# A minibinder against a Streptomyces helicase associated domain

The target is a helicase associated domain-containing protein from Streptomyces, possibly a single domain of it: MGQQWMLENVLELSPAGEDERPVKRTQADKWALNMEAAAQFHQREGHLNVLRKHVELLDGGEDQAMKLGMFVDNARQRADKLAPERHEALSALGMCWA

The starting design is a 94-residue minibinder: GYEEFEEEFRQEALDIIGDLLWDVLWDLDIDDFKIDYEFEDGEIIFKADKKTIEKIAKALELKAKEYERENPDEGINIEIMVDGNILRIYMYKN

Co-folded model of the target and the binder:
Amino acid sequence: MGQQWMLENVLELSPAGEDERPVKRTQADKWALNMEAAAQFHQREGHLNVLRKHVELLDGGEDQAMKLGMFVDNARQRADKLAPERHEALSALGMCWA
Amino acid sequence: GYEEFEEEFRQEALDIIGDLLWDVLWDLDIDDFKIDYEFEDGEIIFKADKKTIEKIAKALELKAKEYERENPDEGINIEIMVDGNILRIYMYKN
């Protein structure tokens, strides 16, 4: 949560030409990508009961393999510590918190 | 306030340490276990059998050092401590 807004603000204020390394993903960027994978899975399957070892491949011209099963399981195990916005977003995609 | 700052750091710690831990579990092909998250003073506590803890601790230490090296501007330090069946992961900033 707080890391997302800080990292975005720092990047916007310091548009250095030193970004020749592979794109470093912030924690907020990783969350957003996993939520995209979760939404894609839900749209296809009608639920979010994802096997722990499941990998979801994002479409859109990117070769991105998201470890969605691990992401969903991690979120479930820390459900009581998620920010309310994150909890609500996963619930809207059919997350089973039990 | 100070409470909001502390909560933001706790969320950041959960995200970073959680991501590293789950990458280790993936790399080691460990999928028959249960993680109990207990978040106290910026710690994450993981409990499993001793053999599993030792394997995870070794792999996690390497991942944590790599993270620190690849993200020097964050000033993050990750400590990993093993106590029998308990793995404690502690994060702090300089």

The site on the target is rich in basic and polar side chains. Helices supply Gln27, Lys30, Met70, Asp73, Asn74, Gln77, Arg78, Lys81 and Arg86, strands supply Val55 and Lys67, and loops supply Lys24, Arg52 and Lys53.

All structures and outcomes here are computational predictions, untested by experiment. Each trial is compared with the baseline, the best design up to that point. The first baseline is the starting design, which the model cannot place on the target with confidence.

## The binder's first helix and first strand

Trial 1 puts glutamate in place of Gln11, in the binder's first helix. Introducing it is predicted to lower binding. An added negative charge might seem to suit a basic site, but neither version settles into a reliable pose, so no contact explains the decline. Gln11 stays.

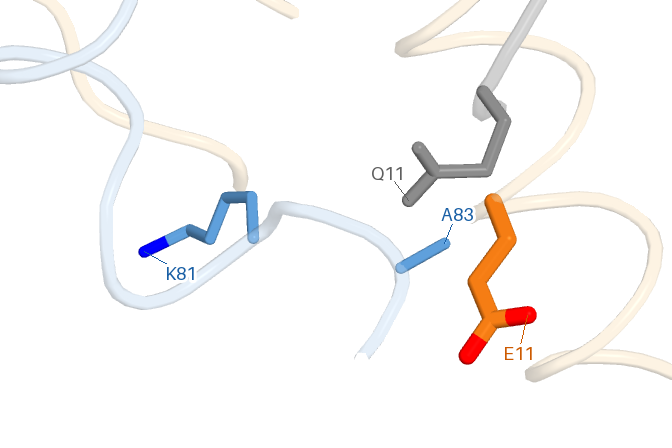
Glutamate in place of binder Gln11, with target Lys81 and Ala83; in the close-ups the old side chain is gray, the new one orange and the target's residues blue. In every panel, a dashed line is a polar contact in that particular model; some don't hold up in repeat predictions, and the text doesn't count them.

Trial 2 places valine at Leu25, further along the same helix, and is likely detrimental to binding relative to the baseline. The placement on the target is again uncertain before and after. Valine branches close to the backbone and generally suits a helix less well than leucine, which may be the cost. Leu25 is kept.

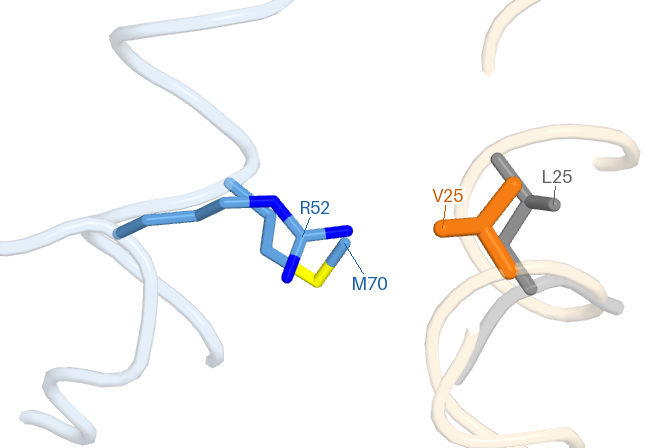
Valine in place of binder Leu25, with target Arg52 and Met70.

Trial 3 combines lysine in place of Glu12 and tyrosine in place of Ile16, both in the first helix, with valine in place of Phe39 in the first strand. The variant shows a predicted loss of affinity. With three substitutions and still no dependable pose, the loss cannot be assigned to any one of them. None is carried forward.

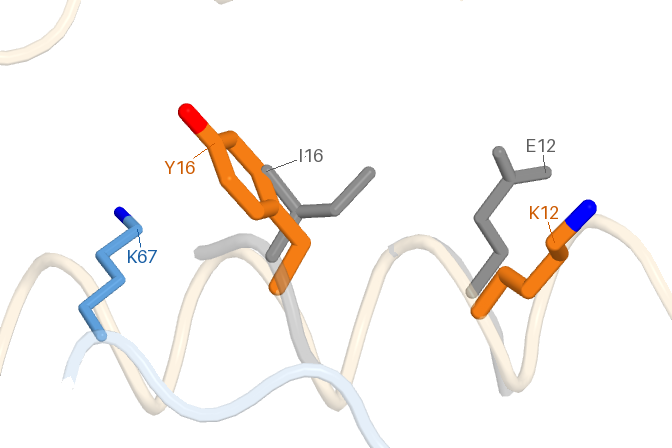
Lysine at binder position 12 and tyrosine at 16, with target Lys67 and the old binder laid onto the new pose.

## The surface around target Met70

Trial 4 has tyrosine in place of Trp22 in the first helix and phenylalanine in place of Tyr37 in the loop that follows. The modelled grip on the target tightens, and a confident pose emerges. Binder Tyr22 lies against target Met70 and Asn74 and hydrogen bonds to Asp73, while binder Phe37 rests on target Gln77. Tyrosine plausibly suits this mixed surface by offering a ring to the methionine and a hydroxyl to the carboxylate. This trial cannot divide the credit, and both substitutions enter the baseline.

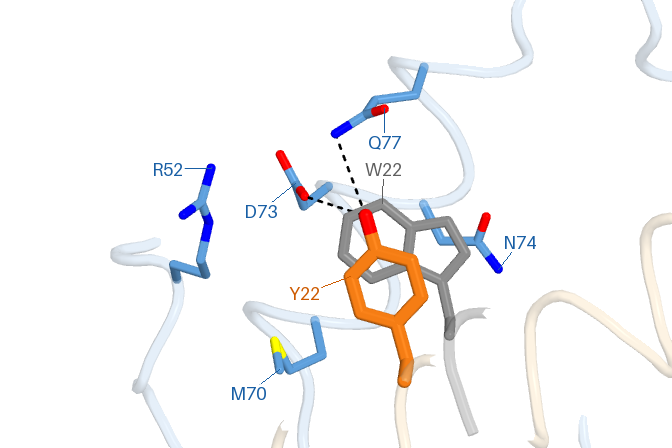
Tyrosine in place of binder Trp22, with target Arg52, Met70, Asp73, Asn74 and Gln77.

Trial 5 puts phenylalanine in place of Trp26, one helical turn beyond binder Tyr22. Against the baseline, it sharply lowers predicted affinity. The tryptophan covers target Val55 and Met70 along with Lys53 and Lys67, whose long carbon chains can extend a nonpolar patch. With the smaller ring, the model no longer docks the binder confidently, suggesting that this baseline depends on the broader coverage. Trp26 stays.

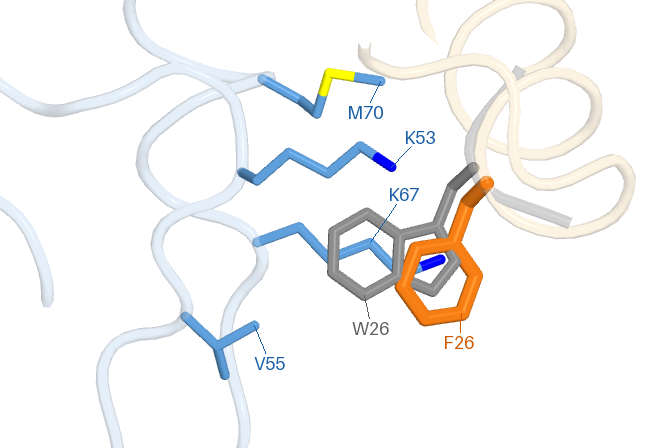
Phenylalanine in place of binder Trp26, laid onto the earlier design's pose, with target Lys53, Val55, Lys67 and Met70.

## Target Gln27 and Arg78

Trial 6 introduces leucine in place of Glu12 in the first helix, which is expected to raise binding. The glutamate has no consistent partner on the target, whereas the leucine packs against target Gln27. The likely benefit is that an unpaired charge gives way to a helix-friendly side chain that can lie along the glutamine's carbon atoms. Leu12 joins the baseline.

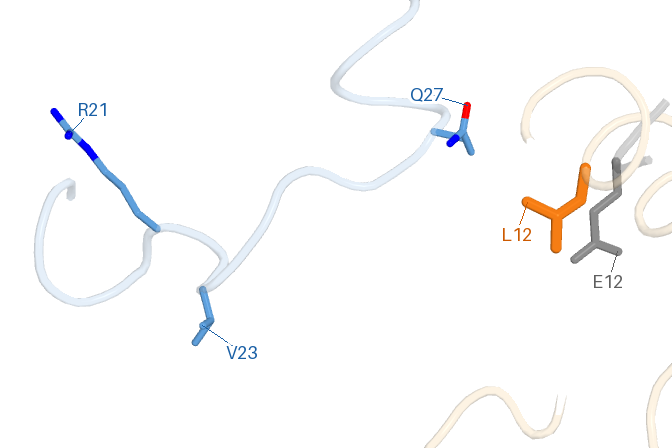
Leucine in place of binder Glu12, with target Arg21, Val23 and Gln27.

Trial 7 makes three substitutions: valine in place of Ile35 and tyrosine in place of Phe37 in the loop, and lysine in place of Leu62 in the second helix. Together they are likely beneficial for binding. Binder position 35 only grazes target Gln77 either way, and position 62 makes no lasting contact. Binder Phe37 packs on target Gln77 and Arg78 and has a backbone hydrogen bond to Lys81, while Tyr37 keeps just the Arg78 packing in this model. These contacts do not explain the gain. All three substitutions are carried forward.

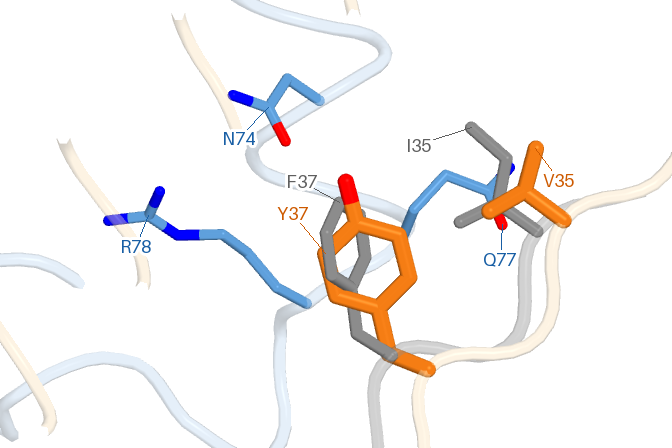
Tyrosine at binder position 37 and valine at 35, with target Asn74, Gln77 and Arg78.

Trial 8 has lysine in place of Asp15 and valine in place of Leu25 in the first helix, plus asparagine in place of Glu70 in the second. The result is a large predicted loss of affinity, and the pose becomes unreliable. In the baseline, binder Asp15 packs on target Gln27 and forms salt bridges with Arg78 and Arg86. Binder Leu25 and Glu70 merely brush target Met70 and Lys24, respectively. A positive charge facing two arginines is the leading suspect, though it is not isolated, and valine at 25 also fared worse alone. The baseline stands.

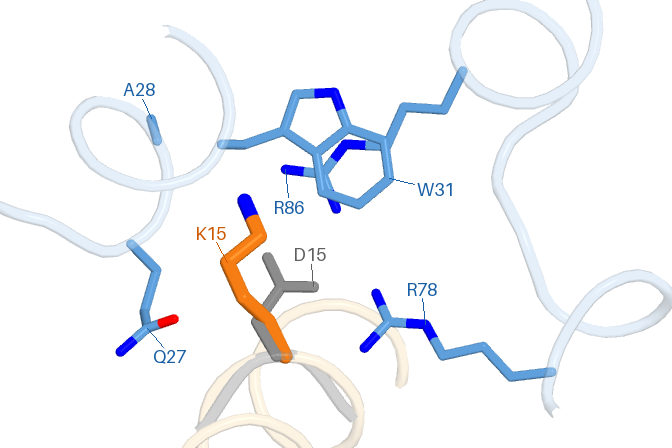
Lysine in place of binder Asp15, laid onto the earlier design's pose, with target Gln27, Ala28, Trp31, Arg78 and Arg86.

## From target Arg52 to Asp73

Trial 9 puts tryptophan in place of Phe33 in the binder's loop. The predicted grip loosens. The phenylalanine packs against target Arg52, but the tryptophan hardly reaches it. Although tryptophan often pairs well with arginine, its larger ring may not fit here in a useful orientation. Phe33 is retained.

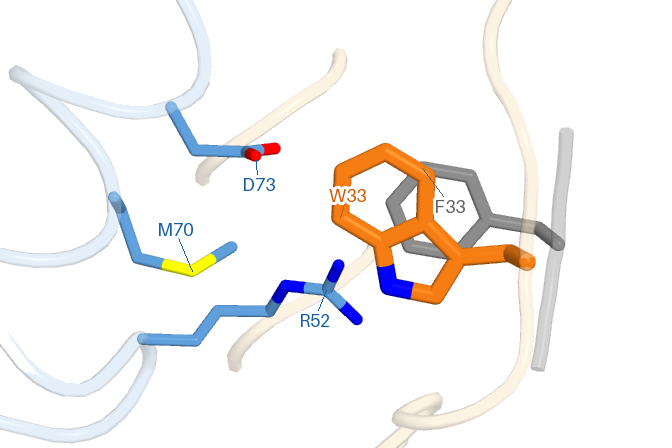
Tryptophan in place of binder Phe33, with target Arg52, Met70 and Asp73.

Trial 10 places glutamate at binder Trp26. Relative to the baseline, computed affinity falls steeply. The ring's packing on target Lys53, Val55, Lys67 and Met70 gives way to an uncertain pose. Two nearby lysines might appear to invite an acid, but charge apparently cannot replace nonpolar coverage of the valine and methionine. The substitution is dropped.

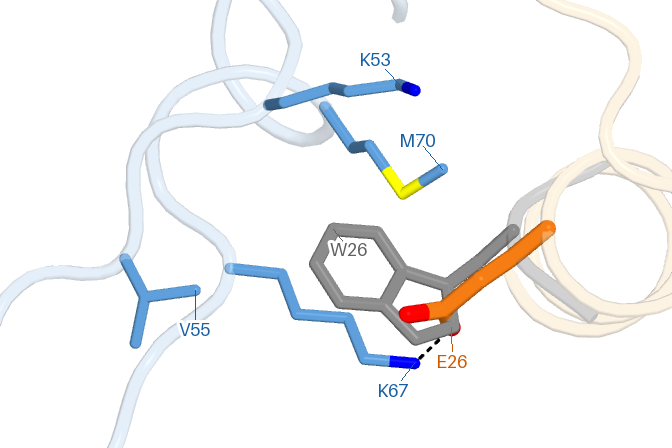
Glutamate in place of binder Trp26, with target Lys53, Val55, Lys67 and Met70.

Trial 11 returns tryptophan in place of binder Tyr22. Introducing it is predicted to lower binding greatly. Both rings pack on target Met70 and Asn74 and hydrogen bond to Asp73. The tryptophan trades packing on Asp73 for packing on Gln77, a small difference that does not account for so large a loss. Ring shape or hydrogen bond geometry may matter. Tyr22 stays, and this isolated comparison suggests that it contributed to the gain in trial 4.

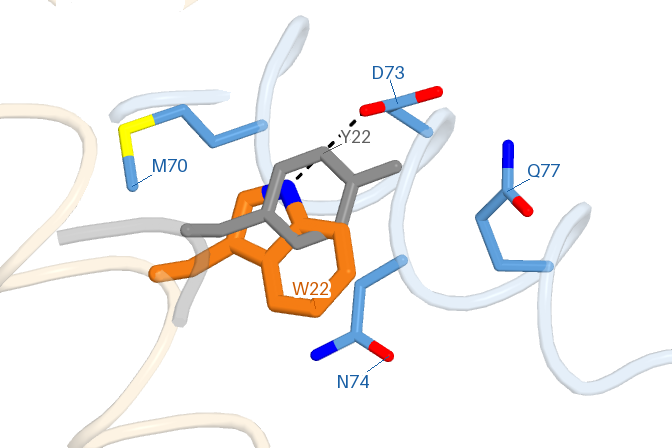
Tryptophan in place of binder Tyr22, with target Met70, Asp73, Asn74 and Gln77.

## The target's basic side chains

Trial 12 combines arginine in place of Asp15 with glutamine in place of both Asp29 and Asn71, two loop residues of the binder. The set is likely very detrimental to binding, and the model loses confidence in the pose. Binder Asp15 had paired with target Arg78 and Arg86, and binder Asp29 with target Lys53, while Asn71 only skimmed target Lys24. As in trial 8, reversing the charge at 15 is a plausible cause, but losing Asp29 could also contribute. All three are discarded.

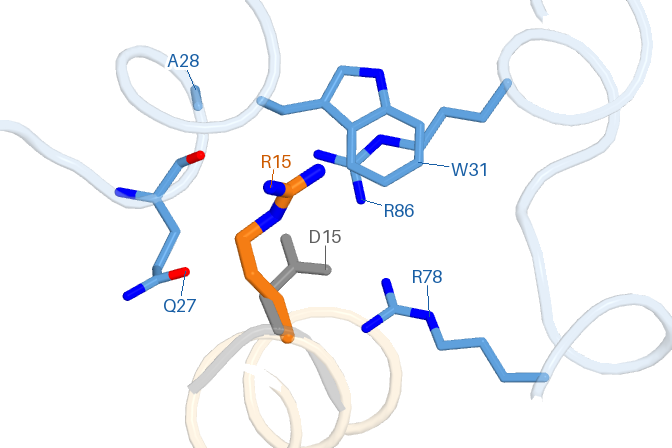
Arginine in place of binder Asp15, laid onto the earlier design's pose, with target Gln27, Ala28, Trp31, Arg78 and Arg86.

## The helix face against target Met70

Trial 13 puts leucine in place of binder Tyr22 and gives a large predicted loss of affinity. The tyrosine packs on target Met70, Asp73 and Asn74 and hydrogen bonds to Asp73, while the leucine variant has no trustworthy pose. Leucine lacks both ring and donor. Since tryptophan has both and also fares poorly, the position seems to need tyrosine's particular shape and hydroxyl placement. Tyr22 remains.

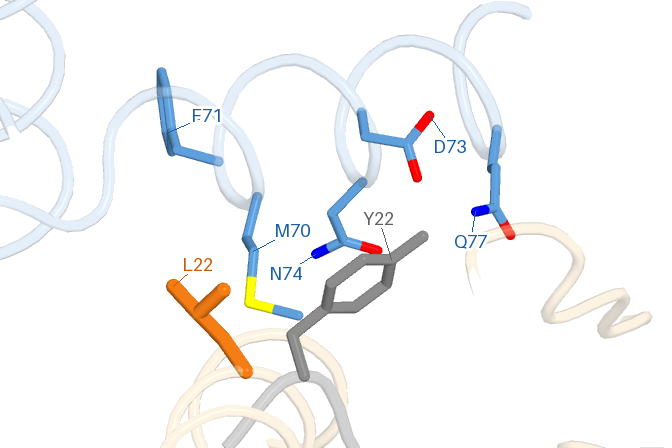
Leucine in place of binder Tyr22, with target Met70, Phe71, Asp73, Asn74 and Gln77.

Trial 14 again puts phenylalanine in place of binder Trp26, now in a baseline carrying Leu12, Val35, Tyr37 and Lys62. This time the modelled grip tightens. Phenylalanine covers the same target residues, Lys53, Val55, Lys67 and Met70, and binder Gln11 gains a hydrogen bond to target Arg78 elsewhere. Perhaps the substitutions adopted since trial 5 hold the pose well enough for a smaller ring to let the helix settle differently. The opposite outcomes show that the preferred ring depends on the rest of the binder. Phe26 enters the baseline.

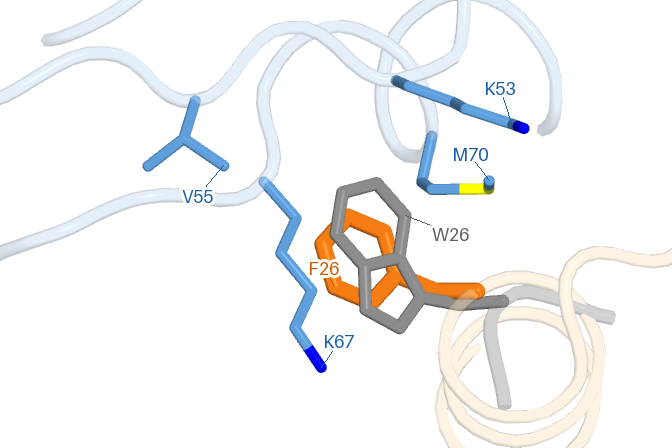
Phenylalanine in place of binder Trp26, with target Lys53, Val55, Lys67 and Met70.

## Target Lys81 and the binder's supporting residues

Trial 15 has phenylalanine in place of binder Tyr37. Against the baseline, it markedly lowers predicted affinity. Both rings pack on target Gln77, Arg78 and Lys81, but only the tyrosine hydrogen bonds to Asn74 and, through its backbone, to Lys81. The variant also loses the bond from binder Gln11 to target Arg78 and the packing of binder Phe26 on target Lys53. New polar contacts from binder Leu14, Asp27 and Asp31 do not compensate. The hydroxyl probably helps position the loop in this baseline, even though phenylalanine was part of the gain in trial 4. Tyr37 is kept.

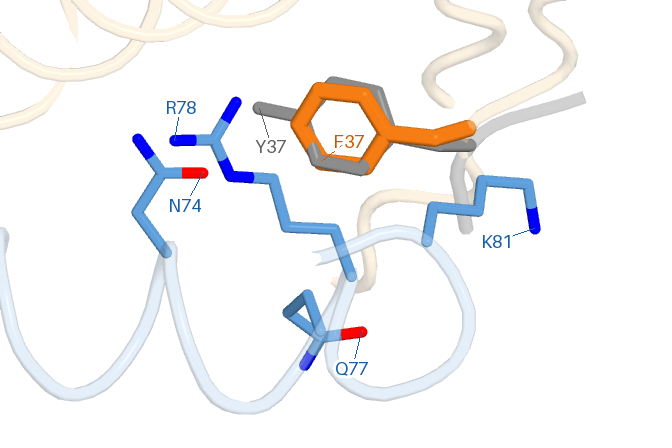
Phenylalanine in place of binder Tyr37, with target Asn74, Gln77, Arg78 and Lys81.

Trial 16 introduces glutamate in place of Phe5, near the start of the first helix, and is predicted to lower binding substantially. Neither side chain has a steady contact with the target, yet the interface shifts. Binder Gln11 loses its bond to target Arg78 and Val35 leaves target Gln77, while binder Asp27 gains target Lys67, and Asp31 and Phe33 engage target Arg52. The effect appears indirect, perhaps because Phe5 supports the binder's own fold. Phe5 stays.

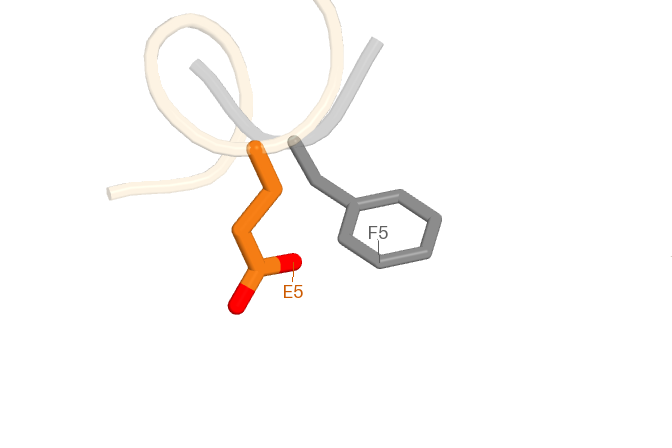
Glutamate in place of binder Phe5, with no target residue close enough to be drawn.

Trial 17 pairs glutamate in place of Phe5 with isoleucine in place of Phe39 in the first strand. The pair is likely strongly detrimental to binding. Position 5 remains out of steady contact, and either side chain at 39 packs on target Lys81. Binder Val35 again loses target Gln77, while Asp31 gains packing on target Lys53. Glutamate at 5 causes a large predicted loss alone, so this says little about isoleucine except that it does not rescue the variant. Neither is kept.

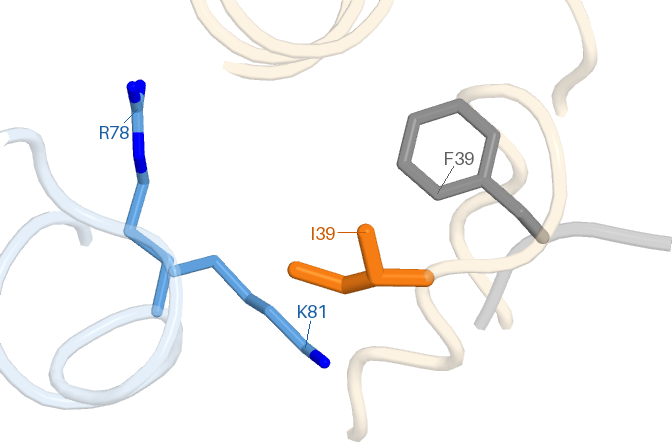
Isoleucine in place of binder Phe39, with target Arg78 and Lys81.

## The resulting interface

The best design is the one from trial 14: GYEEFEEEFRQLALDIIGDLLYDVLFDLDIDDFKVDYEFEDGEIIFKADKKTIEKIAKALEKKAKEYERENPDEGINIEIMVDGNILRIYMYKN

It differs from the start by Leu12, Tyr22, Phe26, Val35 and Lys62. Its predicted binding is far better than the starting design's, and its interface is modelled with confidence.

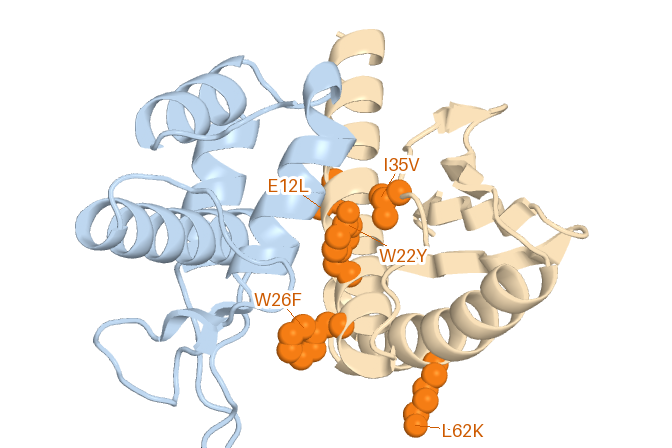
The whole final complex, with the target pale blue, the binder pale orange and side chains that differ from the start as orange spheres.

## What this target wants

The predictions favor a helix that presents two aromatic rings around target Met70. Binder position 22 prefers tyrosine, which hydrogen bonds to target Asp73, over tryptophan or leucine. Position 26 favors a ring over the patch of target Lys53, Val55, Lys67 and Met70, with phenylalanine ahead of tryptophan only in the later background. Beside the helix, binder Tyr37 lies on target Gln77, Arg78 and Lys81 and hydrogen bonds to Asn74.

Acidic binder residues meet the surrounding positive charge. Asp15 pairs with target Arg78 and Arg86, Asp19 with Lys30, Asp23 with Lys67, and Asp29 with Lys53, though none is tested alone. Leucine is favored over glutamate at binder position 12, where it joins Ile16 against target Gln27. Binder Gln11 hydrogen bonds to target Arg78 and the backbone of Lys81, while binder Leu14 and Phe39 pack on that lysine.

The predictions argue against a positive charge at binder position 15, tryptophan at 33, and removing the hydroxyl at 37 from the final design. They also discourage adding acids simply because the target is basic: glutamate fares worse at 5, 11 and 26, and the result at 5 suggests preserving hydrophobic residues that may support the binder's fold.